# Mutational analysis of a minibinder against a carrier domain-containing protein

The target is a carrier domain-containing protein from Planctomycetota.

Target sequence: MVRISYLIVKELCMAKTKAQITEVVAEVLAEIQASSGREPVAITGQTCPIGDLPDFDSLNGVEATVELADRLGVEIPGVNVFVNEKGTKALRVSEITDNICSGLPTQGS

Starting binder sequence: QDELEELIRKERRRLRRLRRRFIRQIRDVFDALRRHPHHPGHPGGGPSAEEIIIEMLEFMEEILEKLERRFEERVRRAEEAEEAAR

This is the structural model for those sequences.
Amino acid sequence: MVRISYLIVKELCMAKTKAQITEVVAEVLAEIQASSGREPVAITGQTCPIGDLPDFDSLNGVEATVELADRLGVEIPGVNVFVNEKGTKALRVSEITDNICSGLPTQGS
Amino acid sequence: QDELEELIRKERRRLRRLRRRFIRQIRDVFDALRRHPHHPGHPGGGPSAEEIIIEMLEFMEEILEKLERRFEERVRRAEEAEEAAR
Repeated sequence: MVRISYLIVKELCMAKTKAQITEVVAEVLAEIQASSGREPVAITGQTCPIGDLPDFDSLNGVEATVELADRLGVEIPGVNVFVNEKGTKALRVSEITDNICSGLPTQGS
Repeated sequence: QDELEELIRKERRRLRRLRRRFIRQIRDVFDALRRHPHHPGHPGGGPSAEEIIIEMLEFMEEILEKLERRFEERVRRAEEAEEAAR
């Protein structure tokens, strides 16, 4: 049980569909926008949160990253998953989902 | 009322987790710098390990302060909306 638990948890995280991860991302974004008094907008995989969402900025990206890690039960590398590794480009929800899905358990490739 | 209390608990939890993440990242950078005291990217003039850590701590405090102010604004907005509904 104990030795297998780590592998089972890892496999379950990899088994989450991108659609499920995308839904959590959209929920977190909508909650931040609503609590901040901002107009709701539709969020899709093509949405670029930093840039497309009203007043959503890098600080909101940091907040959302913390909440995503908590809800998904995973470690997300970096401070802000809503920008690329160098922090020079805002990412689309589909890219964010791909990074969350593939970057966890992933070995360098 | 109950929604306001939940908002306050949620935001406080988020700030604590963010502080913990920052501290963990600072520790990881410090450990990396300790293993490689002369990083090739900063020959002969780059900041010391202590200077890098101080800058990261200052950045962390700035971010936390800004987010705390946004938390207070969200609480104030929620209080105003609740009073207007009465």

All structures here are predicted, and every binding outcome is computed from them rather than measured.

## 1. Leu7 to Phe, Arg21 to Phe and Pro37 to Ala

In the binder's first helix, Arg21 hydrogen-bonds to the backbone of target Ile76 and Gly78, while Leu7 and Pro37 make no lasting contact. The triple mutant is predicted to bind far better and becomes the running best.

Phe21 rests on target Val66 and Val79, Phe7 meets target Ser35, and Ala37 makes no contact. Binder Glu11 and Arg14 gain hydrogen bonds to that serine, and Arg14 moves its salt bridge from target Glu67 to Glu31. Covering the nonpolar valines plausibly drives the gain, although no mutation is isolated.

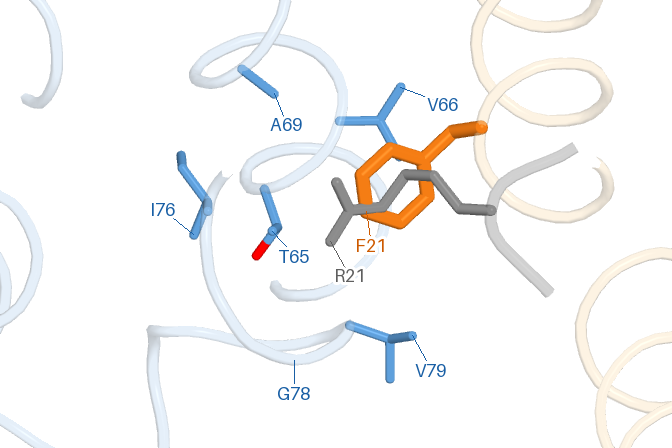
Arg21 (gray) to Phe (orange), with target residues including Val66, Ile76, Gly78 and Val79 in blue. Dashes in these pictures mark polar contacts in a single prediction; the text follows the consensus of the predictions, so the two can differ.

## 2. Arg17 to His

Binder Arg17 forms salt bridges with target Glu67 and Asp70. Histidine here is predicted to be deleterious. It hydrogen-bonds to Asp70 but forms neither bridge, suggesting that this acidic pair prefers a long, positive side chain.

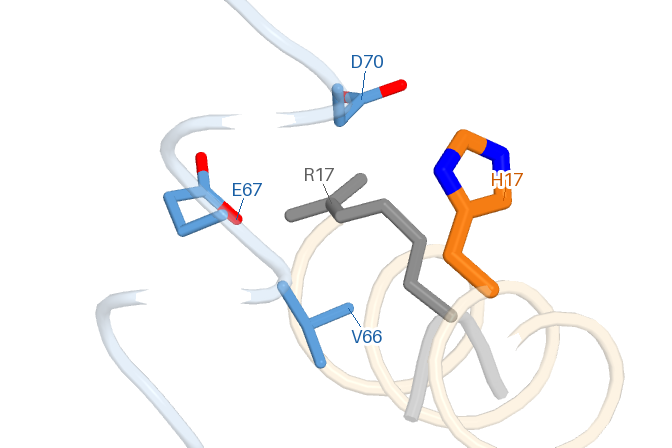
Arg17 to His, beside target Val66, Glu67 and Asp70.

## 3. Phe71 to Trp and Arg74 to Lys

On the binder's second helix, Phe71 lies against target Glu63, while Arg74 pairs with that glutamate and contacts target Ser35 and Ser36. The variant is predicted to bind far worse. Lys74 keeps the salt bridge but loses Ser36, and Trp71 has no stable contact. The larger ring may fit poorly, though either mutation could be responsible.

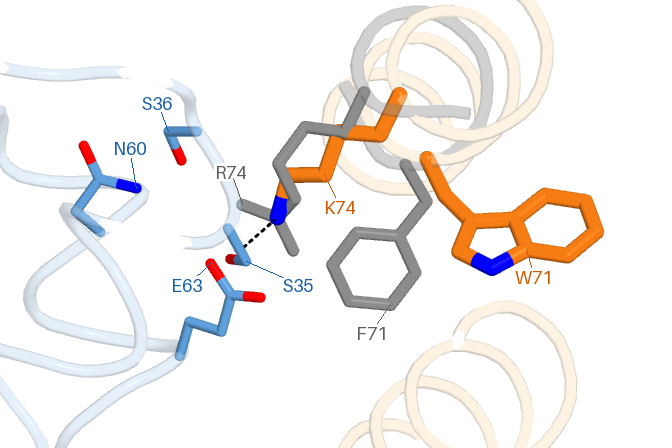
Phe71 to Trp and Arg74 to Lys, with target Ser35, Ser36, Asn60 and Glu63.

## 4. Leu18 to Gln, Phe21 to Arg and Arg74 to Pro

Binder Leu18 and Phe21 both cover target Val66, and Arg74 engages target Ser35, Ser36 and Glu63. These mutations are predicted to be strongly deleterious, and no reliable binding arrangement emerges. Polar groups probably suit the valine poorly, and proline may also disrupt the second helix.

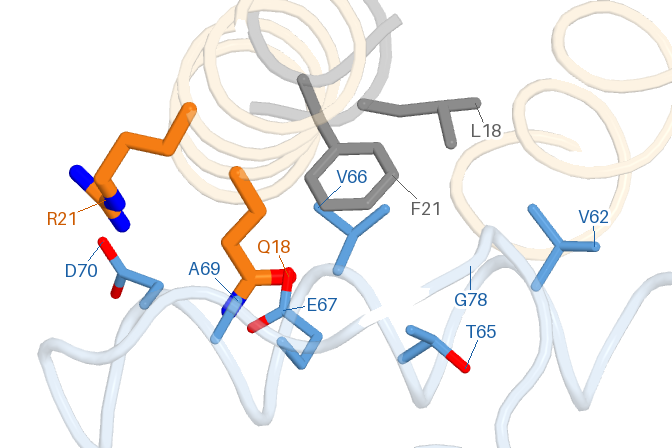
Leu18 to Gln and Phe21 to Arg, overlaid on the earlier design's pose near target Val62, Val66 and Ala69.

## 5. Leu18 to Ile, Leu67 to Phe and Phe71 to Glu

Binder Leu18 touches target Val66, Leu67 touches target Leu59 and Val62, and Phe71 touches target Glu63. The prediction is for worse binding. Ile18 and Phe67 both add contact with Glu63, whereas Glu71 loses it, perhaps through repulsion between like charges. The first helix also loses polar links to target Glu31 and Ser35.

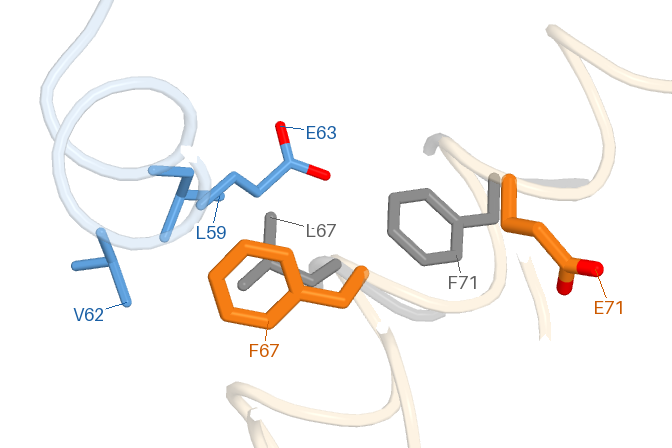
Leu67 to Phe and Phe71 to Glu, with target Leu59, Val62 and Glu63.

## 6. Phe7 to Lys, Arg17 to Asn and Leu18 to Met

Binder Phe7 sits on target Ser35, Arg17 bridges target Glu67 and Asp70, and Leu18 meets target Val66. Replacing all three is predicted to be highly deleterious. Met18 retains the valine contact, but Lys7 disengages and Asn17 only grazes the target. Given trial 2, the missing salt bridges likely contribute.

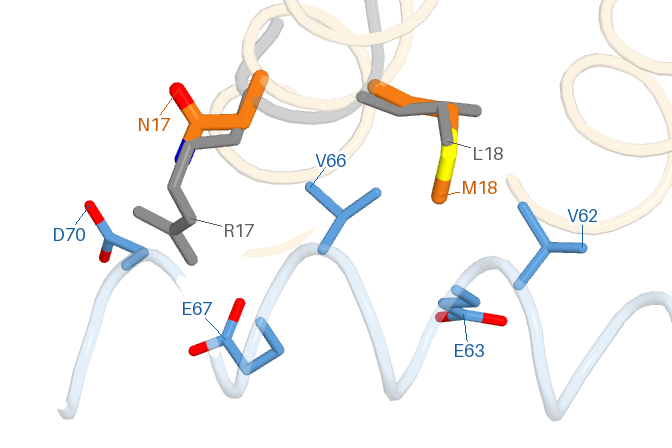
Arg17 to Asn and Leu18 to Met, near target Glu63, Val66, Glu67 and Asp70.

## 7. Glu11 to Gln, Leu18 to Arg and Phe21 to His

Binder Glu11 hydrogen-bonds to target Ser35, while Leu18 and Phe21 share target Val66. This variant is predicted to bind much worse and cannot be placed on the target with confidence. As in trial 4, polar replacements over the valine are a plausible cause.

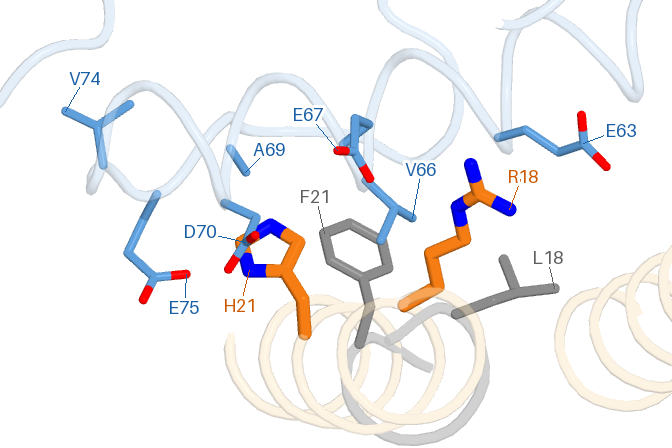
Leu18 to Arg and Phe21 to His, with target residues including Val66, Ala69 and Asp70.

## 8. Asp28 to Asn

Binder Asp28 lies close to another negative residue, target Glu75. The mutation is predicted to be beneficial and joins the running best. Asn28 makes only marginal contact with the glutamate, so relief of repulsion is the likeliest explanation.

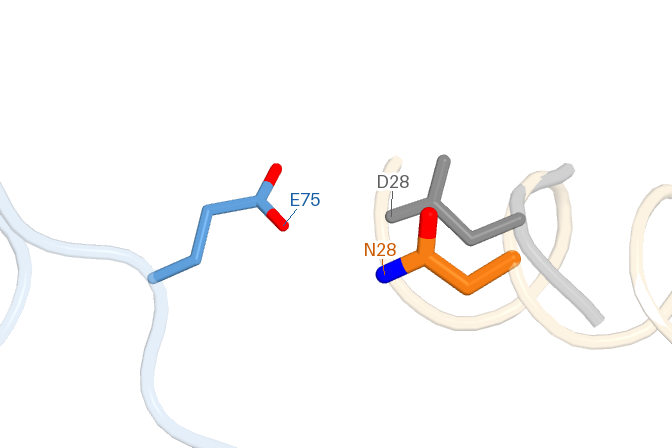
Asp28 to Asn, beside target Glu75.

## 9. Glu11 to Asp

In the running best, binder Glu11 just brushes target Ser35. Shortening it is predicted to be deleterious. Asp11 keeps the charge but no longer reaches the target, although losing so faint a contact hardly explains the result.

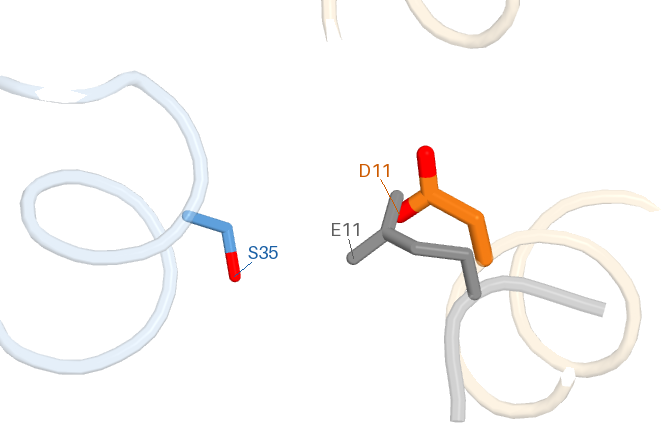
Glu11 to Asp, beside target Ser35.

## 10. Arg17 to Gly and Ile63 to Ser

Binder Arg17 pairs with target Glu67 and Asp70, and Ile63 nestles against target Leu59 and Val62. Far worse binding is predicted for the double mutant. Both small replacements scarcely reach the target. The cost probably combines lost salt bridges with lost hydrophobic packing, and glycine may loosen the helix.

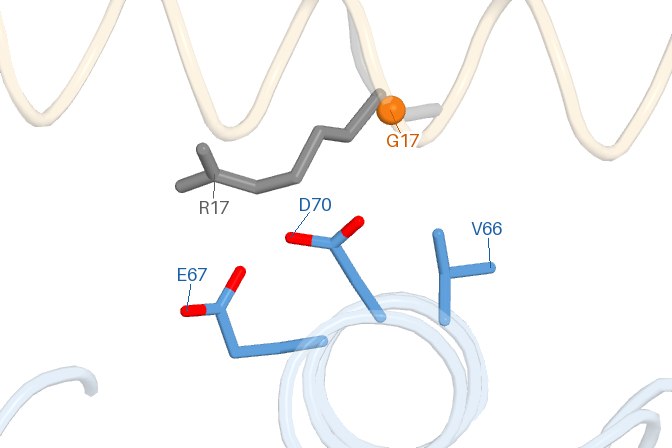
Arg17 to Gly, with target Val66, Glu67 and Asp70.

## 11. Gln25 to Asn and Phe71 to Leu

Binder Gln25 skims target Ile76, Gly78 and Val79, while Phe71 rests on target Glu63. Although chemically modest, the pair is predicted to be strongly deleterious. Asn25 skims only Ile76, Leu71 hardly meets Glu63, and binder Ile63 loses target Leu59. The phenyl ring may help seat the second helix.

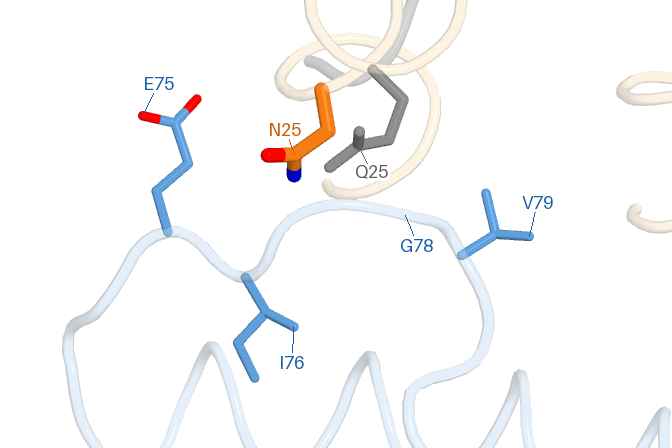
Gln25 to Asn, near target Glu75, Ile76, Gly78 and Val79.

## 12. Arg24 to Lys, Lys66 to Ile and Phe71 to Asn

Binder Arg24 has no persistent contact, Lys66 touches target Leu59, and Phe71 touches target Glu63. The combination is predicted to bind far worse. Lys24 gains a salt bridge to target Glu75 and Ile66 keeps the leucine contact, but Asn71 disengages, making removal of the ring the leading suspect.

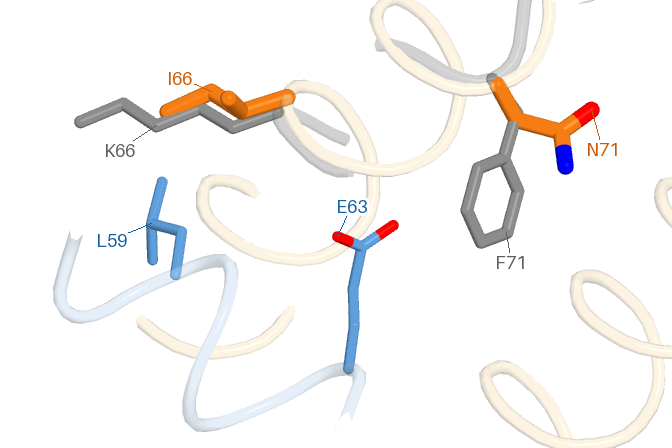
Lys66 to Ile and Phe71 to Asn, with target Leu59 and Glu63.

## 13. Phe71 to Arg

Here binder Phe71, which lies against target Glu63, is mutated alone. Arginine is predicted to be highly deleterious, leaving no dependable model of the complex. A positive charge might seem suited to a glutamate, but the ring's shape and nonpolar surface apparently matter more.

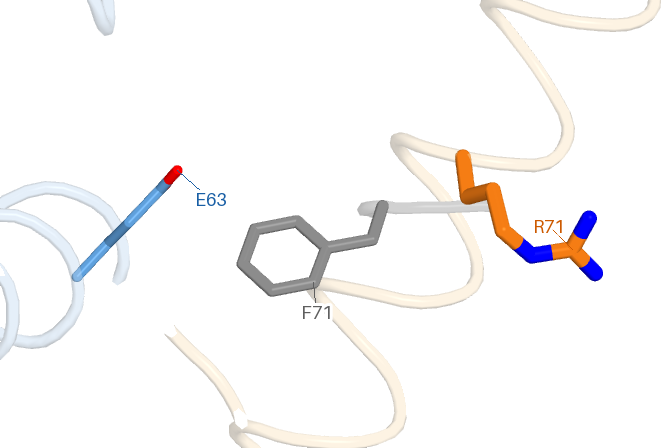
Phe71 to Arg, overlaid on the earlier design's pose beside target Glu63.

## 14. Arg14 to Lys and Leu64 to Thr

Binder Arg14 forms a salt bridge with target Glu31 and a hydrogen bond with target Ser35, while Leu64 has no regular contact. The variant is predicted to bind better, and both mutations are carried forward. Lys14 pairs instead with target Glu63, and binder Phe22 gains contact with target Val79. The new pairing may seat the helix better, although an indirect effect of Thr64 remains possible.

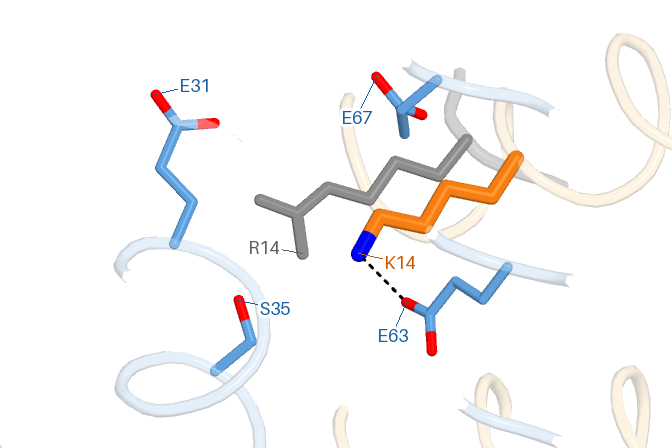
Arg14 to Lys, with target Glu31, Ser35, Glu63 and Glu67.

## 15. Arg17 to Lys

Binder Arg17 now lies along target Val66 while bridging target Glu67 and Asp70. The exchange is predicted to be neutral, and the running best keeps arginine. Lys17 preserves both salt bridges, supporting the idea that charge and reach are what count here.

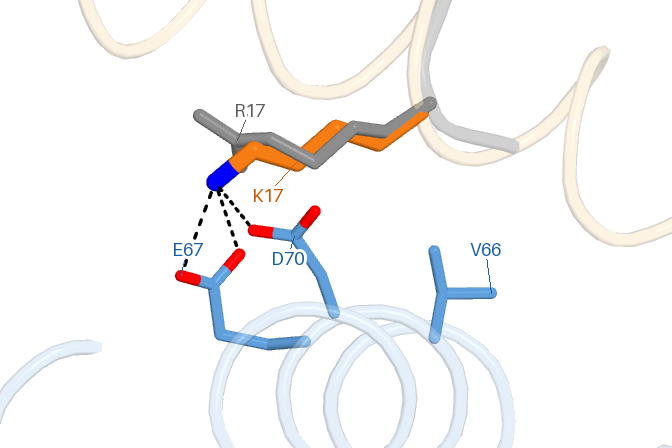
Arg17 to Lys, beside target Val66, Glu67 and Asp70.

## 16. Arg17 to Leu, Gln25 to His and Leu67 to Phe

Binder Arg17 holds the target's acidic pair, Gln25 skims the loop around target Gly78, and Leu67 covers target Leu59 and Val62. Together the mutations are predicted to be strongly deleterious. His25 hydrogen-bonds to the loop backbone and Phe67 adds target Glu63. These gains are probably outweighed by the loss of both Arg17 salt bridges and of binder Ile63's contact with target Val62.

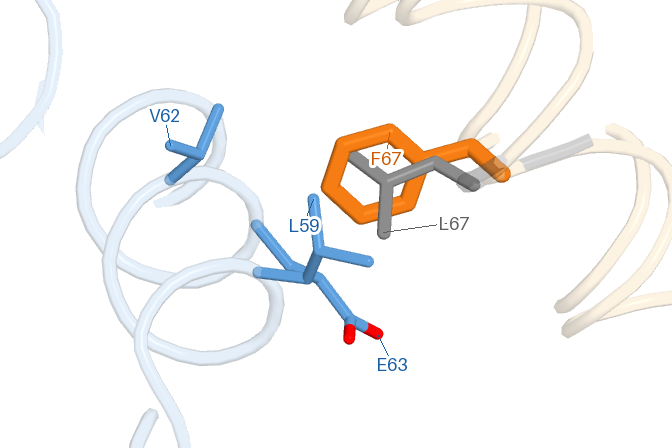
Leu67 to Phe, with target Leu59, Val62 and Glu63.

## 17. Lys14 to His and Arg17 to Leu

Binder Lys14 pairs with target Glu63, and Arg17 with target Glu67 and Asp70. This variant is predicted to bind worse. His14 hydrogen-bonds to Glu67 and Leu17 touches Asp70, but neither forms a salt bridge. Binder Arg13 picks up Asp70, apparently without making up for the lost charges.

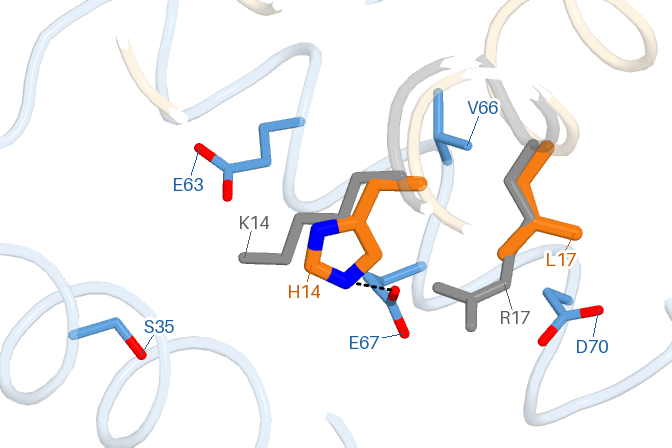
Lys14 to His and Arg17 to Leu, near target Glu63, Glu67 and Asp70.

## 18. Phe7 to Asn, Phe22 to Leu and Leu67 to Tyr

Binder Phe7 contacts target Ser35, Phe22 spans target Val62 and Val79, and Leu67 covers target Leu59 and Val62. Much worse binding is predicted. Asn7 disengages, Leu22 only grazes Val62, and Tyr67 leaves that valine while hydrogen-bonding to the Leu59 backbone. Poorer hydrophobic coverage is a likely cause, along with loss of binder Lys14's salt bridge.

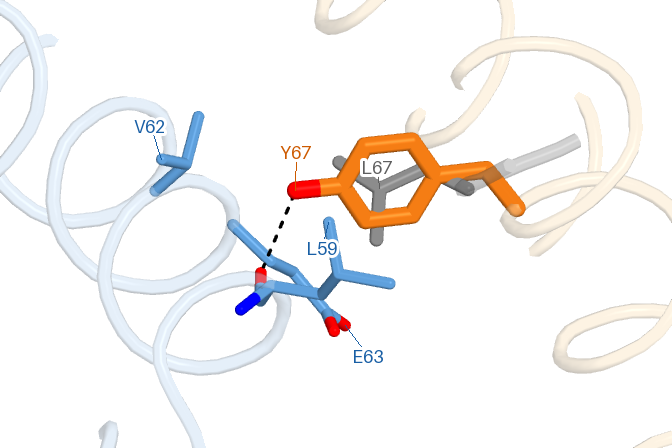
Leu67 to Tyr, with target Leu59, Val62 and Glu63.

## What the predictions favor

The best design comes from trial 14 and is predicted to bind far better than the start. It carries Phe7, Lys14, Phe21, Asn28, Ala37 and Thr64.

Final binder sequence: QDELEEFIRKERRKLRRLRRFFIRQIRNVFDALRRHAHHPGHPGGGPSAEEIIIEMLEFMEEITEKLERRFEERVRRAEEAEEAAR

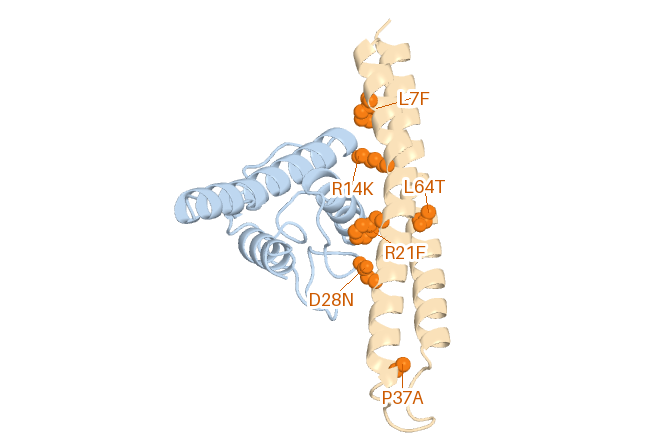
The final complex, with the target in pale blue, the binder in pale orange and the mutated side chains as orange spheres.

The predictions favor nonpolar cover over target Leu59, Val62, Val66, Ala69 and Val79, supplied by binder Phe21, Phe22, Ile63 and Leu67, although the evidence comes from combined mutations. They also favor phenylalanine at binder position 71, where every variant carrying a replacement fares worse.

Around this core, the target's acids appear to want positive partners. Binder position 17 accepts arginine or lysine opposite target Glu67 and Asp70. Binder Lys14 and Arg74 pair with target Glu63, and binder Arg70, which is untested, with target Asp57. Beside target Glu75, neutral asparagine is preferred to aspartate at binder position 28.

The predictions discourage polar or smaller side chains in the hydrophobic core, removal of the charge at binder position 17, and shortening of binder Glu11. In these trials, new hydrogen bonds do not offset the loss of core packing or of the position 17 salt bridges.